# Fitting a minibinder to a manganese transport regulator

The surface this binder covers is a patch of helices with neighbouring strands and loops, where aromatic side chains lie among many acidic and polar ones. It belongs to a manganese transport regulator from Natranaerobiales, possibly just one domain of the protein.

Target sequence: MNKNEKDNRNEKDNRFENQGKEFYTDRGYEQIQKYDLTPSMEDYLEMIIRLSDQQGYTRVNRIAESLNVKPASVSKMIQKLSQKSYLKYEKYGMVHLTAKGQQIGEYLLERHHILEELLKTIGARGDLQREVERIEHHISYDNFMILSDFLDFLKDNPEILRQFHQYKQNKK

Starting binder, 68 residues: PEIDGFEFYSWLLRRYMREYTNPEIRETAERMLRLLDEAEAAGTEPPHEESTGLLRRIKRLAREEDAQ

Predicted starting complex, target first:
Amino acid sequence: MNKNEKDNRNEKDNRFENQGKEFYTDRGYEQIQKYDLTPSMEDYLEMIIRLSDQQGYTRVNRIAESLNVKPASVSKMIQKLSQKSYLKYEKYGMVHLTAKGQQIGEYLLERHHILEELLKTIGARGDLQREVERIEHHISYDNFMILSDFLDFLKDNPEILRQFHQYKQNKK
Amino acid sequence: PEIDGFEFYSWLLRRYMREYTNPEIRETAERMLRLLDEAEAAGTEPPHEESTGLLRRIKRLAREEDAQ
Repeated sequence: MNKNEKDNRNEKDNRFENQGKEFYTDRGYEQIQKYDLTPSMEDYLEMIIRLSDQQGYTRVNRIAESLNVKPASVSKMIQKLSQKSYLKYEKYGMVHLTAKGQQIGEYLLERHHILEELLKTIGARGDLQREVERIEHHISYDNFMILSDFLDFLKDNPEILRQFHQYKQNKK
Repeated sequence: PEIDGFEFYSWLLRRYMREYTNPEIRETAERMLRLLDEAEAAGTEPPHEESTGLLRRIKRLAREEDAQ
């Protein structure tokens, strides 16, 4: 609770917004862009779409187990997501994604895949899943689409990709 | 960030058709594309349950091809 209040303090540095040269923390960018979803909300929607894959729904208990969080925390998040029209919460803890929630969930899954694949393709190494998880929340839909186009371009032009790898080698 | 749902789902379905060879994937994806196109032309939402069911079928067929 109090730790979240520390993070919220950085929002007040937005007072220089009118000068057009303001720099913000991640939390400040979320507020300015009027972004509808926090990273935590995205993680929930991504998990819910995975758990709903076979039957078209899931349950609070399944979500709590899969995210390793308390059911009370899940209930709070489900209320927020329902209020924003991403899902419907029904009797006996049943959770259904709305059309809006389904669309976002599918996008979140593909954003992760494209970012990880792009990094692999250009030669990145290490724990790429973890690196993508840390940055993916801040990639806009429009930039995701551009990145996916660039990945496709590289895959369609293997000589260009080879020239890029050769360029990297020559710099060593 | 506003997602253009018709653009995104069209992109996703074309990606499945590009990456997989099972003709059922192409047939199912083309059916979902028609639902999306009809809804866009009509200015309506695509039928949620039918669209979602088709996508789940595509994903299942893709997993089966991946396992081969």

Every structure here is computed, and so is every verdict on binding; nothing is measured. Each round makes changes to the best design so far and is compared with it.

## Round 1: D4A/L12Q

Q: Does D4A/L12Q raise predicted binding?

A: It doesn't; it lowers it sharply. On the binder's short strand, position 4 loses its backbone hydrogen bond to target Y141. In the first helix, Q12 adds hydrogen bonds to target E106 and E110, but the binder shifts and its I3 leaves target Q103, I104 and Y107. The new bonds seem poor compensation for that packing.

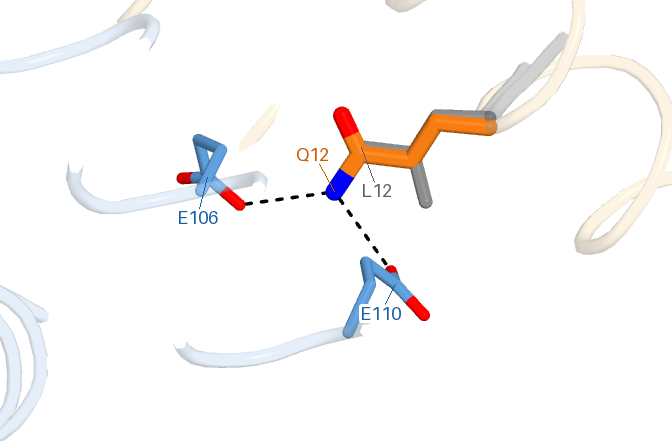
L12Q beside target E106 and E110, with the old binder laid onto the new pose, the old side chain gray, the new one orange and target residues blue. Only one of the repeated predictions is pictured each time, with dashes for its possible hydrogen bonds; the text goes by what most predictions agree on, which may be fewer bonds.

## Round 2: P1N/T52L

Q: After P1N/T52L, how well does the binder bind?

A: Probably better than before. At the binder's tip, N1 keeps proline's contact with target Y35 and adds a backbone hydrogen bond to it, perhaps helped by the freer backbone. Binder E2 gains a salt bridge to target K34. In the third helix, L52 rests on target Q102 as threonine did. Both changes are carried forward.

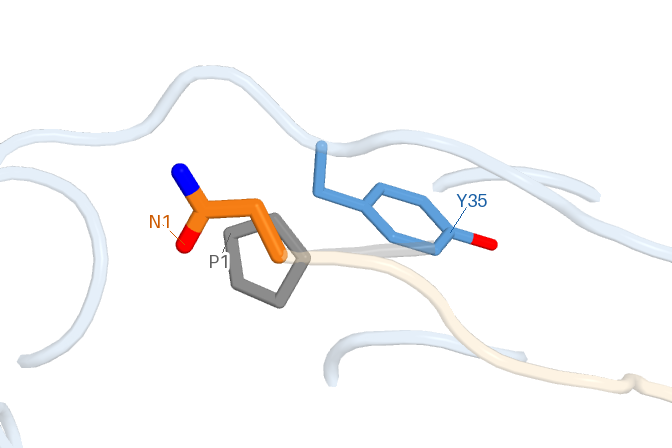
P1N beside target Y35, with the old binder laid onto the new pose.

## Round 3: D4Y/R56K

Q: What is the binding outcome of D4Y/R56K?

A: A large predicted reduction. D4 lay against target I32, whereas Y4 only grazes the surface. Position 56, in the third helix, makes little contact either way. The binder moves and its I3 loses a backbone bond to target Q33, suggesting that a bulky ring fits this strand poorly.

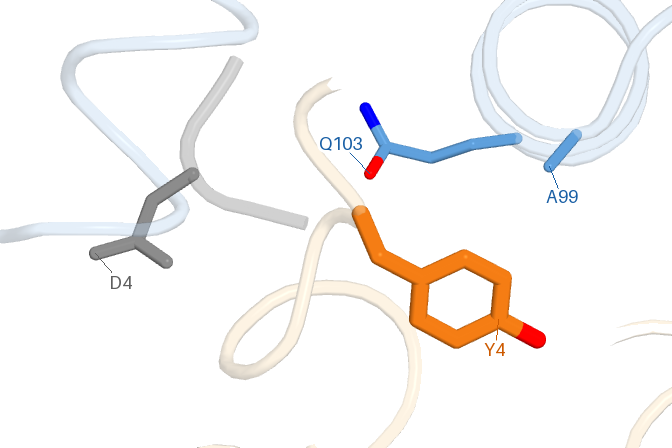
D4Y near target A99 and Q103, with the old binder laid onto the new pose.

## Round 4: L12Y/P46M

Q: Does L12Y/P46M make the binder bind the target better?

A: No, it is predicted to bind far worse. Y12 hydrogen-bonds to target E106 and E110, while loop position 46 still only brushes target Y29. Binder F8 loses target F144, and binder R18 loses its salt bridge to target D156. The larger residue at 12 may unsettle the rest of the helix.

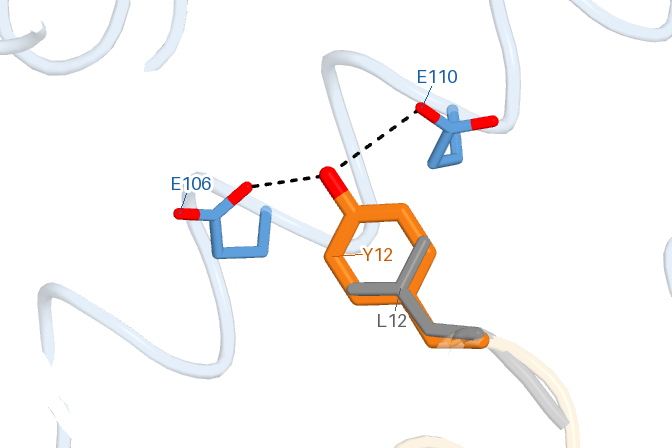
L12Y with target E106 and E110.

## Round 5: F6L/R63Y

Q: Weaker or stronger: the binder with F6L/R63Y?

A: Weaker, in the prediction. F6, early in the first helix, covered target Y29 and Q31; the smaller leucine reaches only Q31. In the third helix, R63 formed a salt bridge with target D53, and neutral tyrosine finds no lasting contact. Either loss could account for the result.

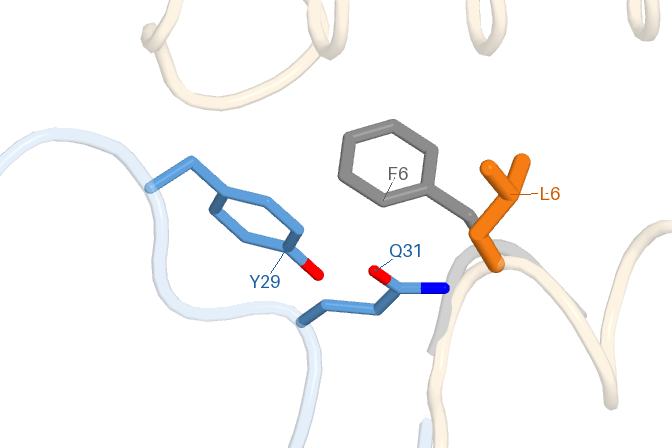
F6L with target Y29 and Q31.

## Round 6: I3L/R15E

Q: Does I3L/R15E raise predicted binding?

A: It doesn't; it lowers it greatly, and the model cannot place the binder reliably. I3 had sat against target Y35, Y107 and Y141, and R15 had paired with target D152. Putting glutamate opposite an aspartate plausibly causes repulsion, but without a dependable structure the two changes cannot be told apart.

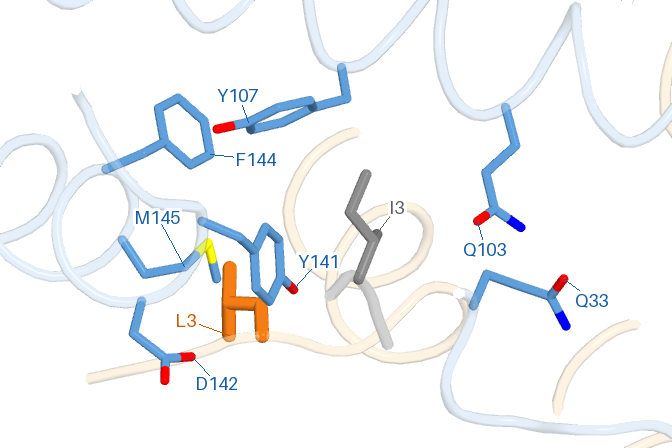
I3L laid onto the earlier design's pose, near target Q33, Y107 and Y141.

## Round 7: E2Q/F8L

Q: After E2Q/F8L, how well does the binder bind?

A: Probably less well than before. Neutral Q2 gives up the strand's salt bridge to target K34. F8 touched target E106, Y107, E110, Y141 and F144, whereas L8 reaches only Q103 and Y107. The binder slips, and its N1 and I3 lose their backbone bonds to the target.

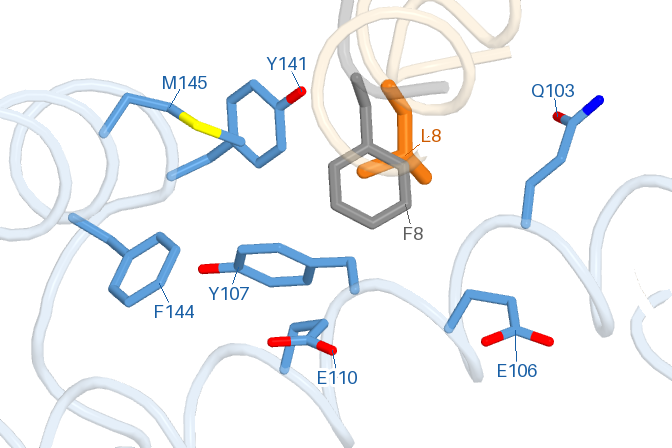
F8L among target Q103, Y107, Y141 and F144.

## Round 8: G5S/L13A/S51A

Q: What is the binding outcome of G5S/L13A/S51A?

A: A predicted improvement. At the start of the first helix, S5 keeps glycine's backbone bond to target Q31 and adds hydrogen bonds to that residue's backbone and to target Q103. A small hydroxyl seems suited to this polar spot. Positions 13 and 51 have no lasting target contact, though alanine could help by stabilizing their helices. All three changes are kept.

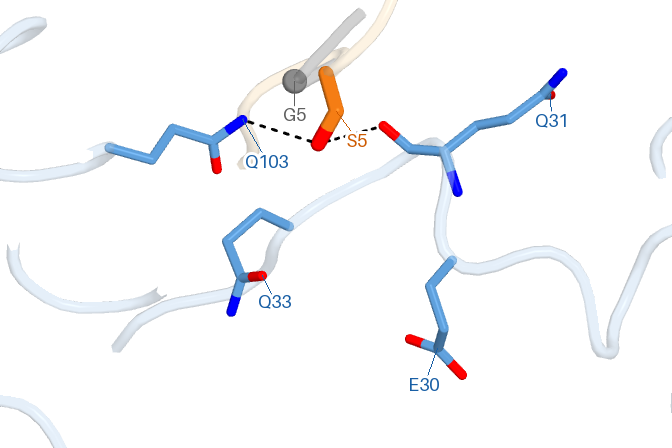
G5S with target E30, Q31, Q33 and Q103.

## Round 9: I3V/R63Y

Q: Does I3V/R63Y make the binder bind the target better?

A: No, predicted binding goes down. The shorter V3 keeps target Y107 and Y141 but loses Y35, I104 and the backbone bond to Q33. Binder N1 also lets go of target Y35. Y63 again forfeits the salt bridge to target D53, so both ends of the binder give something up.

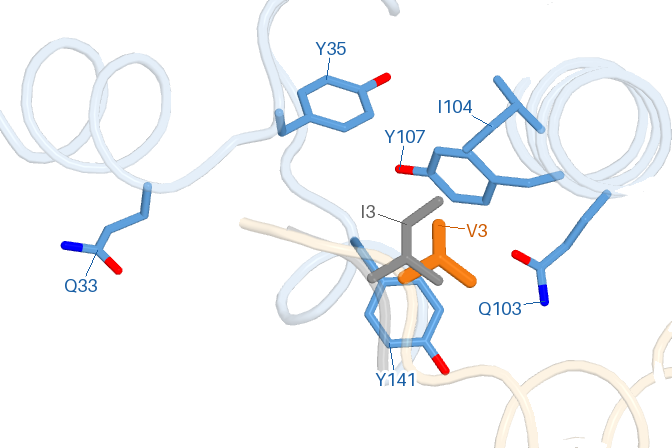
I3V with target Q33, Y35, I104, Y107 and Y141.

## Round 10: W11S/L12S

Q: Weaker or stronger: the binder with W11S/L12S?

A: Much weaker, by the computation. W11 spread across target E110, I114, F144, M145 and S148 and hydrogen-bonded to S148. Serine scarcely reaches M145, and S12 loses leucine's contact with target E110. Two tiny side chains probably leave this largely hydrophobic patch uncovered.

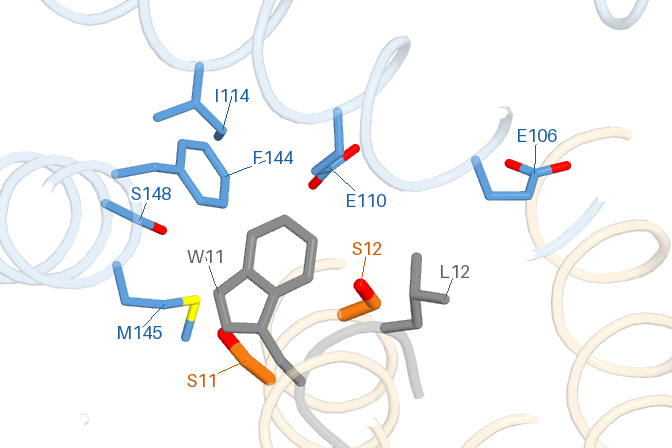
W11S/L12S with target E110, I114, F144, M145 and S148.

## Round 11: I3T/R18Y

Q: Does I3T/R18Y raise predicted binding?

A: It doesn't; it falls steeply. Threonine is branched like isoleucine but smaller and polar, and it holds none of I3's contacts among the target's tyrosines. The binder shifts, and its N1 leaves target Y35. Late in the first helix, Y18 trades salt bridges with target D152 and D156 for a hydrogen bond to D156.

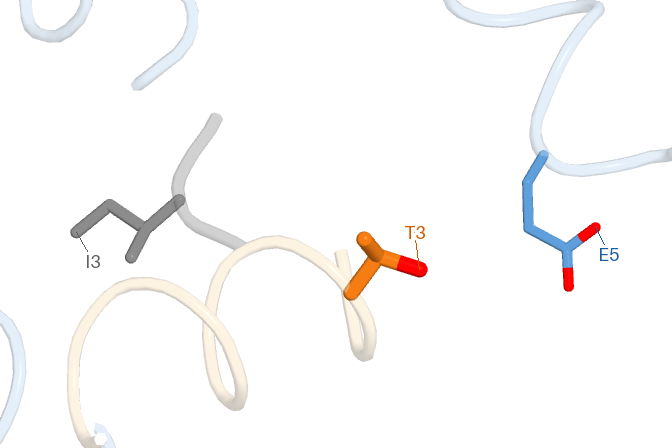
I3T with target E5, the old binder laid onto the new pose.

## Round 12: S5D/L12Q/R18L

Q: After S5D/L12Q/R18L, how well does the binder bind?

A: Probably far less well, and no trustworthy arrangement emerges. D5 puts a charge where serine bonded to target Q31 and Q103, Q12 replaces the leucine against target E110, and L18 cannot form salt bridges with target D152 and D156. A more negative binder may suit this acidic surface badly, but no single change can be blamed.

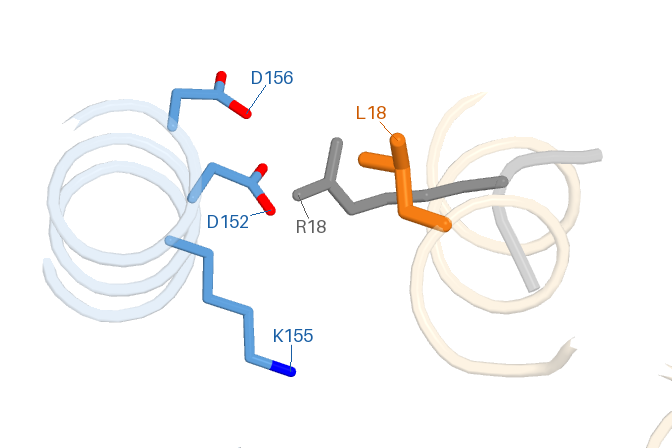
R18L with target D152, K155 and D156.

## Round 13: E7K/L52E

Q: What is the binding outcome of E7K/L52E?

A: A large computed reduction. E7, in the first helix, accepted a hydrogen bond from target Y141 and touched M145; lysine keeps only M145. L52 covered target A99 and Q102, and glutamate keeps only Q102. Losing a bond acceptor and a nonpolar contact together may explain the drop.

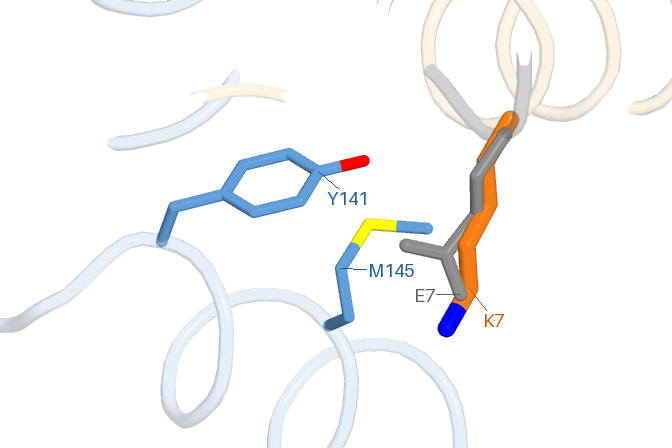
E7K with target Y141 and M145.

## Round 14: I3L/Y9F/K59E

Q: Does I3L/Y9F/K59E make the binder bind the target better?

A: No, it is expected to bind far worse. L3 retains the backbone bond to target Q33 but loses Y35 and I104. F9 lacks the hydroxyl that bonded to target Q103. In the third helix, K59 bridged target D53 and E106, and E59 instead sets a negative charge beside E106, probably repelling it.

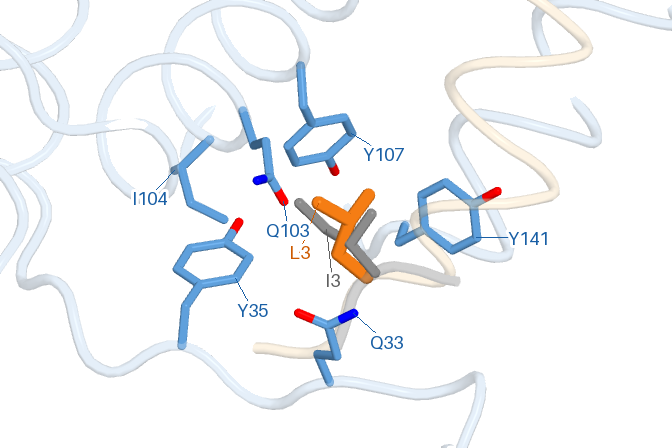
I3L with target Q33, Y35, I104, Y107 and Y141.

## Round 15: N1Q/W11H/L52F

Q: Weaker or stronger: the binder with N1Q/W11H/L52F?

A: Weaker, the model suggests. Q1 adds hydrogen bonds to target Y107 and the backbone of I139 and Y141. H11 keeps most of tryptophan's partners, and F52 extends to target Q103. Binder D4, F8 and K59 each lose a contact, but the contacts overall do not explain the decline.

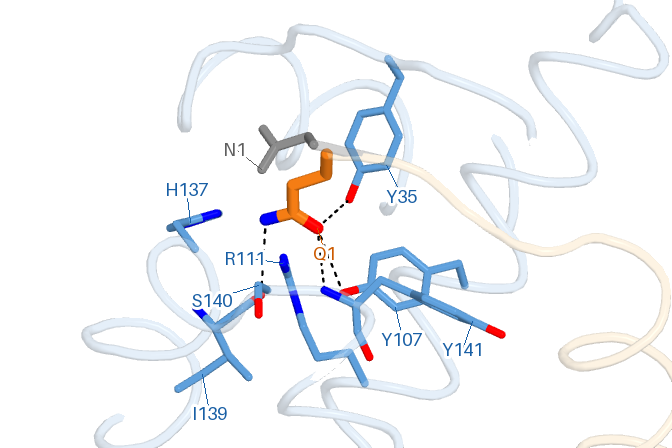
N1Q with target Y35, Y107, I139, S140 and Y141.

## Round 16: D4A/E40Q

Q: Does D4A/E40Q raise predicted binding?

A: It does. A4 keeps the backbone bond to target Y141 and settles against E30, which now hydrogen-bonds to the backbone of binder S5 and F6. In the second helix, Q40 bonds to the backbone of target Y29, where glutamate hardly reached the target. Removing two negative charges may let target E30 approach. D4A was also in the losing round 1, so its value probably depends on the surrounding sequence. Both changes are carried forward.

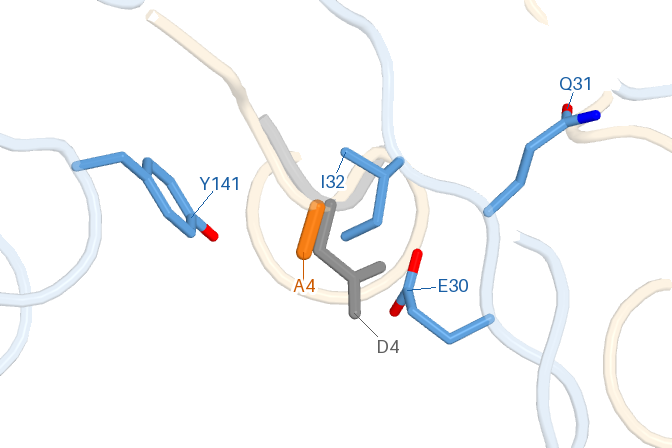
D4A with target E30, Q31, I32 and Y141.

## Round 17: A4D/S5G/Q40E

Q: After A4D/S5G/Q40E, how well does the binder bind?

A: Probably much less well. With these three starting residues restored, D4 touches only target Y141, G5 loses its bonds to target E30, Q31 and Q103, and E40 leaves target Y29. Binder F6 and E7 lose their backbone bonds to target E30 too. The three positions appear to matter as a group.

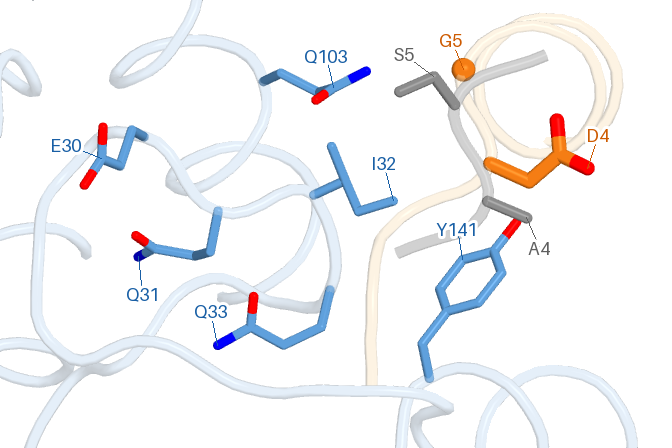
A4D/S5G with target E30, Q31, Q103 and Y141.

## Round 18: F8I/W11H

Q: What is the binding outcome of F8I/W11H?

A: No meaningful shift is predicted. I8 still touches target Y107, Y141 and F144. H11 loses target I114 and S148 but hydrogen-bonds to E110, and binder R15 gains a bond to target H113. The gains may offset the losses. The best design so far stays, with F8 and W11.

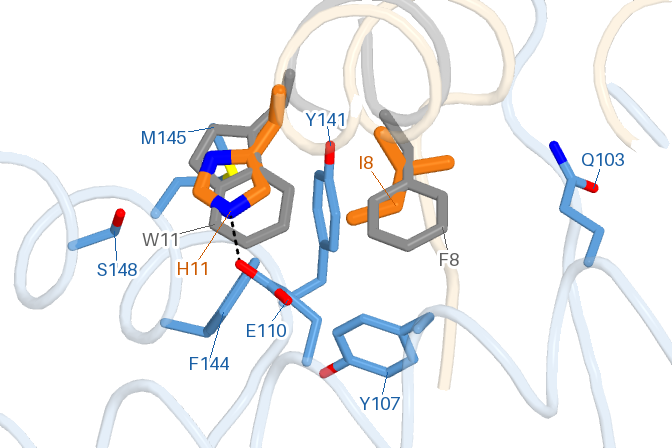
F8I/W11H with target Y107, E110, Y141, F144 and M145.

## Round 19: A4L/R18Y/R63K

Q: Does A4L/R18Y/R63K make the binder bind the target better?

A: No, modelled binding drops a long way. L4 loses target E30 and the backbone bond to Y141. Y18 again gives up both salt bridges, while K63 preserves the one to target D53. The binder shifts and its N1 leaves target Y35. As with tyrosine, bulk at position 4 may displace the strand.

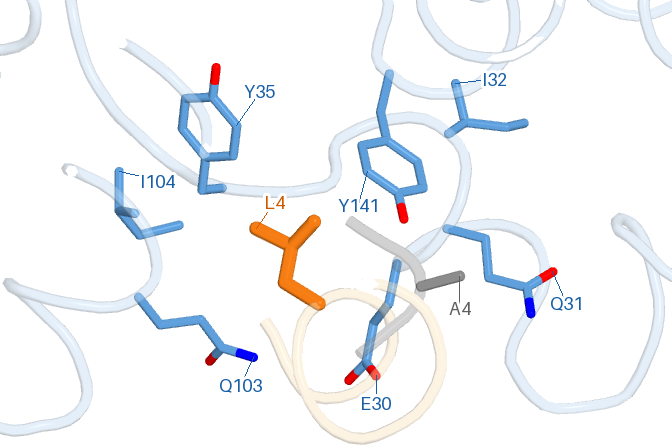
A4L with target E30, Q31, I32 and Y141.

## The best design

The design from round 16 is the best overall, with far better predicted binding than the start and a confidently modelled interface. It carries P1N/D4A/G5S/L13A/E40Q/S51A/T52L.

Final binder: NEIASFEFYSWLARRYMREYTNPEIRETAERMLRLLDEAQAAGTEPPHEEALGLLRRIKRLAREEDAQ

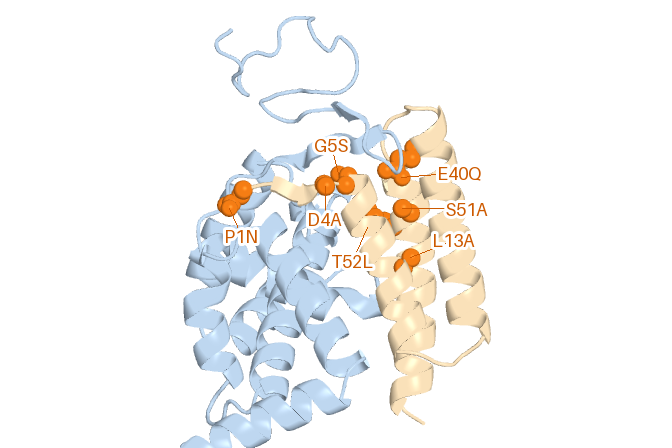
The final complex, with the target pale blue, the binder pale orange and side chains that differ from the start as orange spheres.

## What this target wants

Changes always came in groups, so preferences at single positions are inferences. The predictions favor a binder whose first residues lie close along target Y29 to Y35. N1, I3 and S5 make backbone bonds there, and isoleucine at 3 fits among target Y35, I104, Y107 and Y141. Small, uncharged A4 and S5, together with Q40, suit the area around target Y29 and E30.

In the first helix, the predictions favor substantial side chains at 8 and 11 over target Y107, I114, Y141, F144 and M145. Phenylalanine and tryptophan serve, and isoleucine with histidine does about as well. Binder F6 covers target Y29, E7 bonds to target Y141, and L12 lies on target E110.

The target's acids appear to want positive partners from the binder: R15 for E110, R18 for D152 and D156, K59 for D53 and E106, and R63 for D53. Nonpolar L52 covers target A99 and Q102.

The computed results argue against replacing I3 or L12, adding bulk at 4, shrinking 11 to serine, and removing or reversing those positive charges. Extra hydrogen bonds alone do not ensure better predicted binding, especially when they come at the cost of existing packing.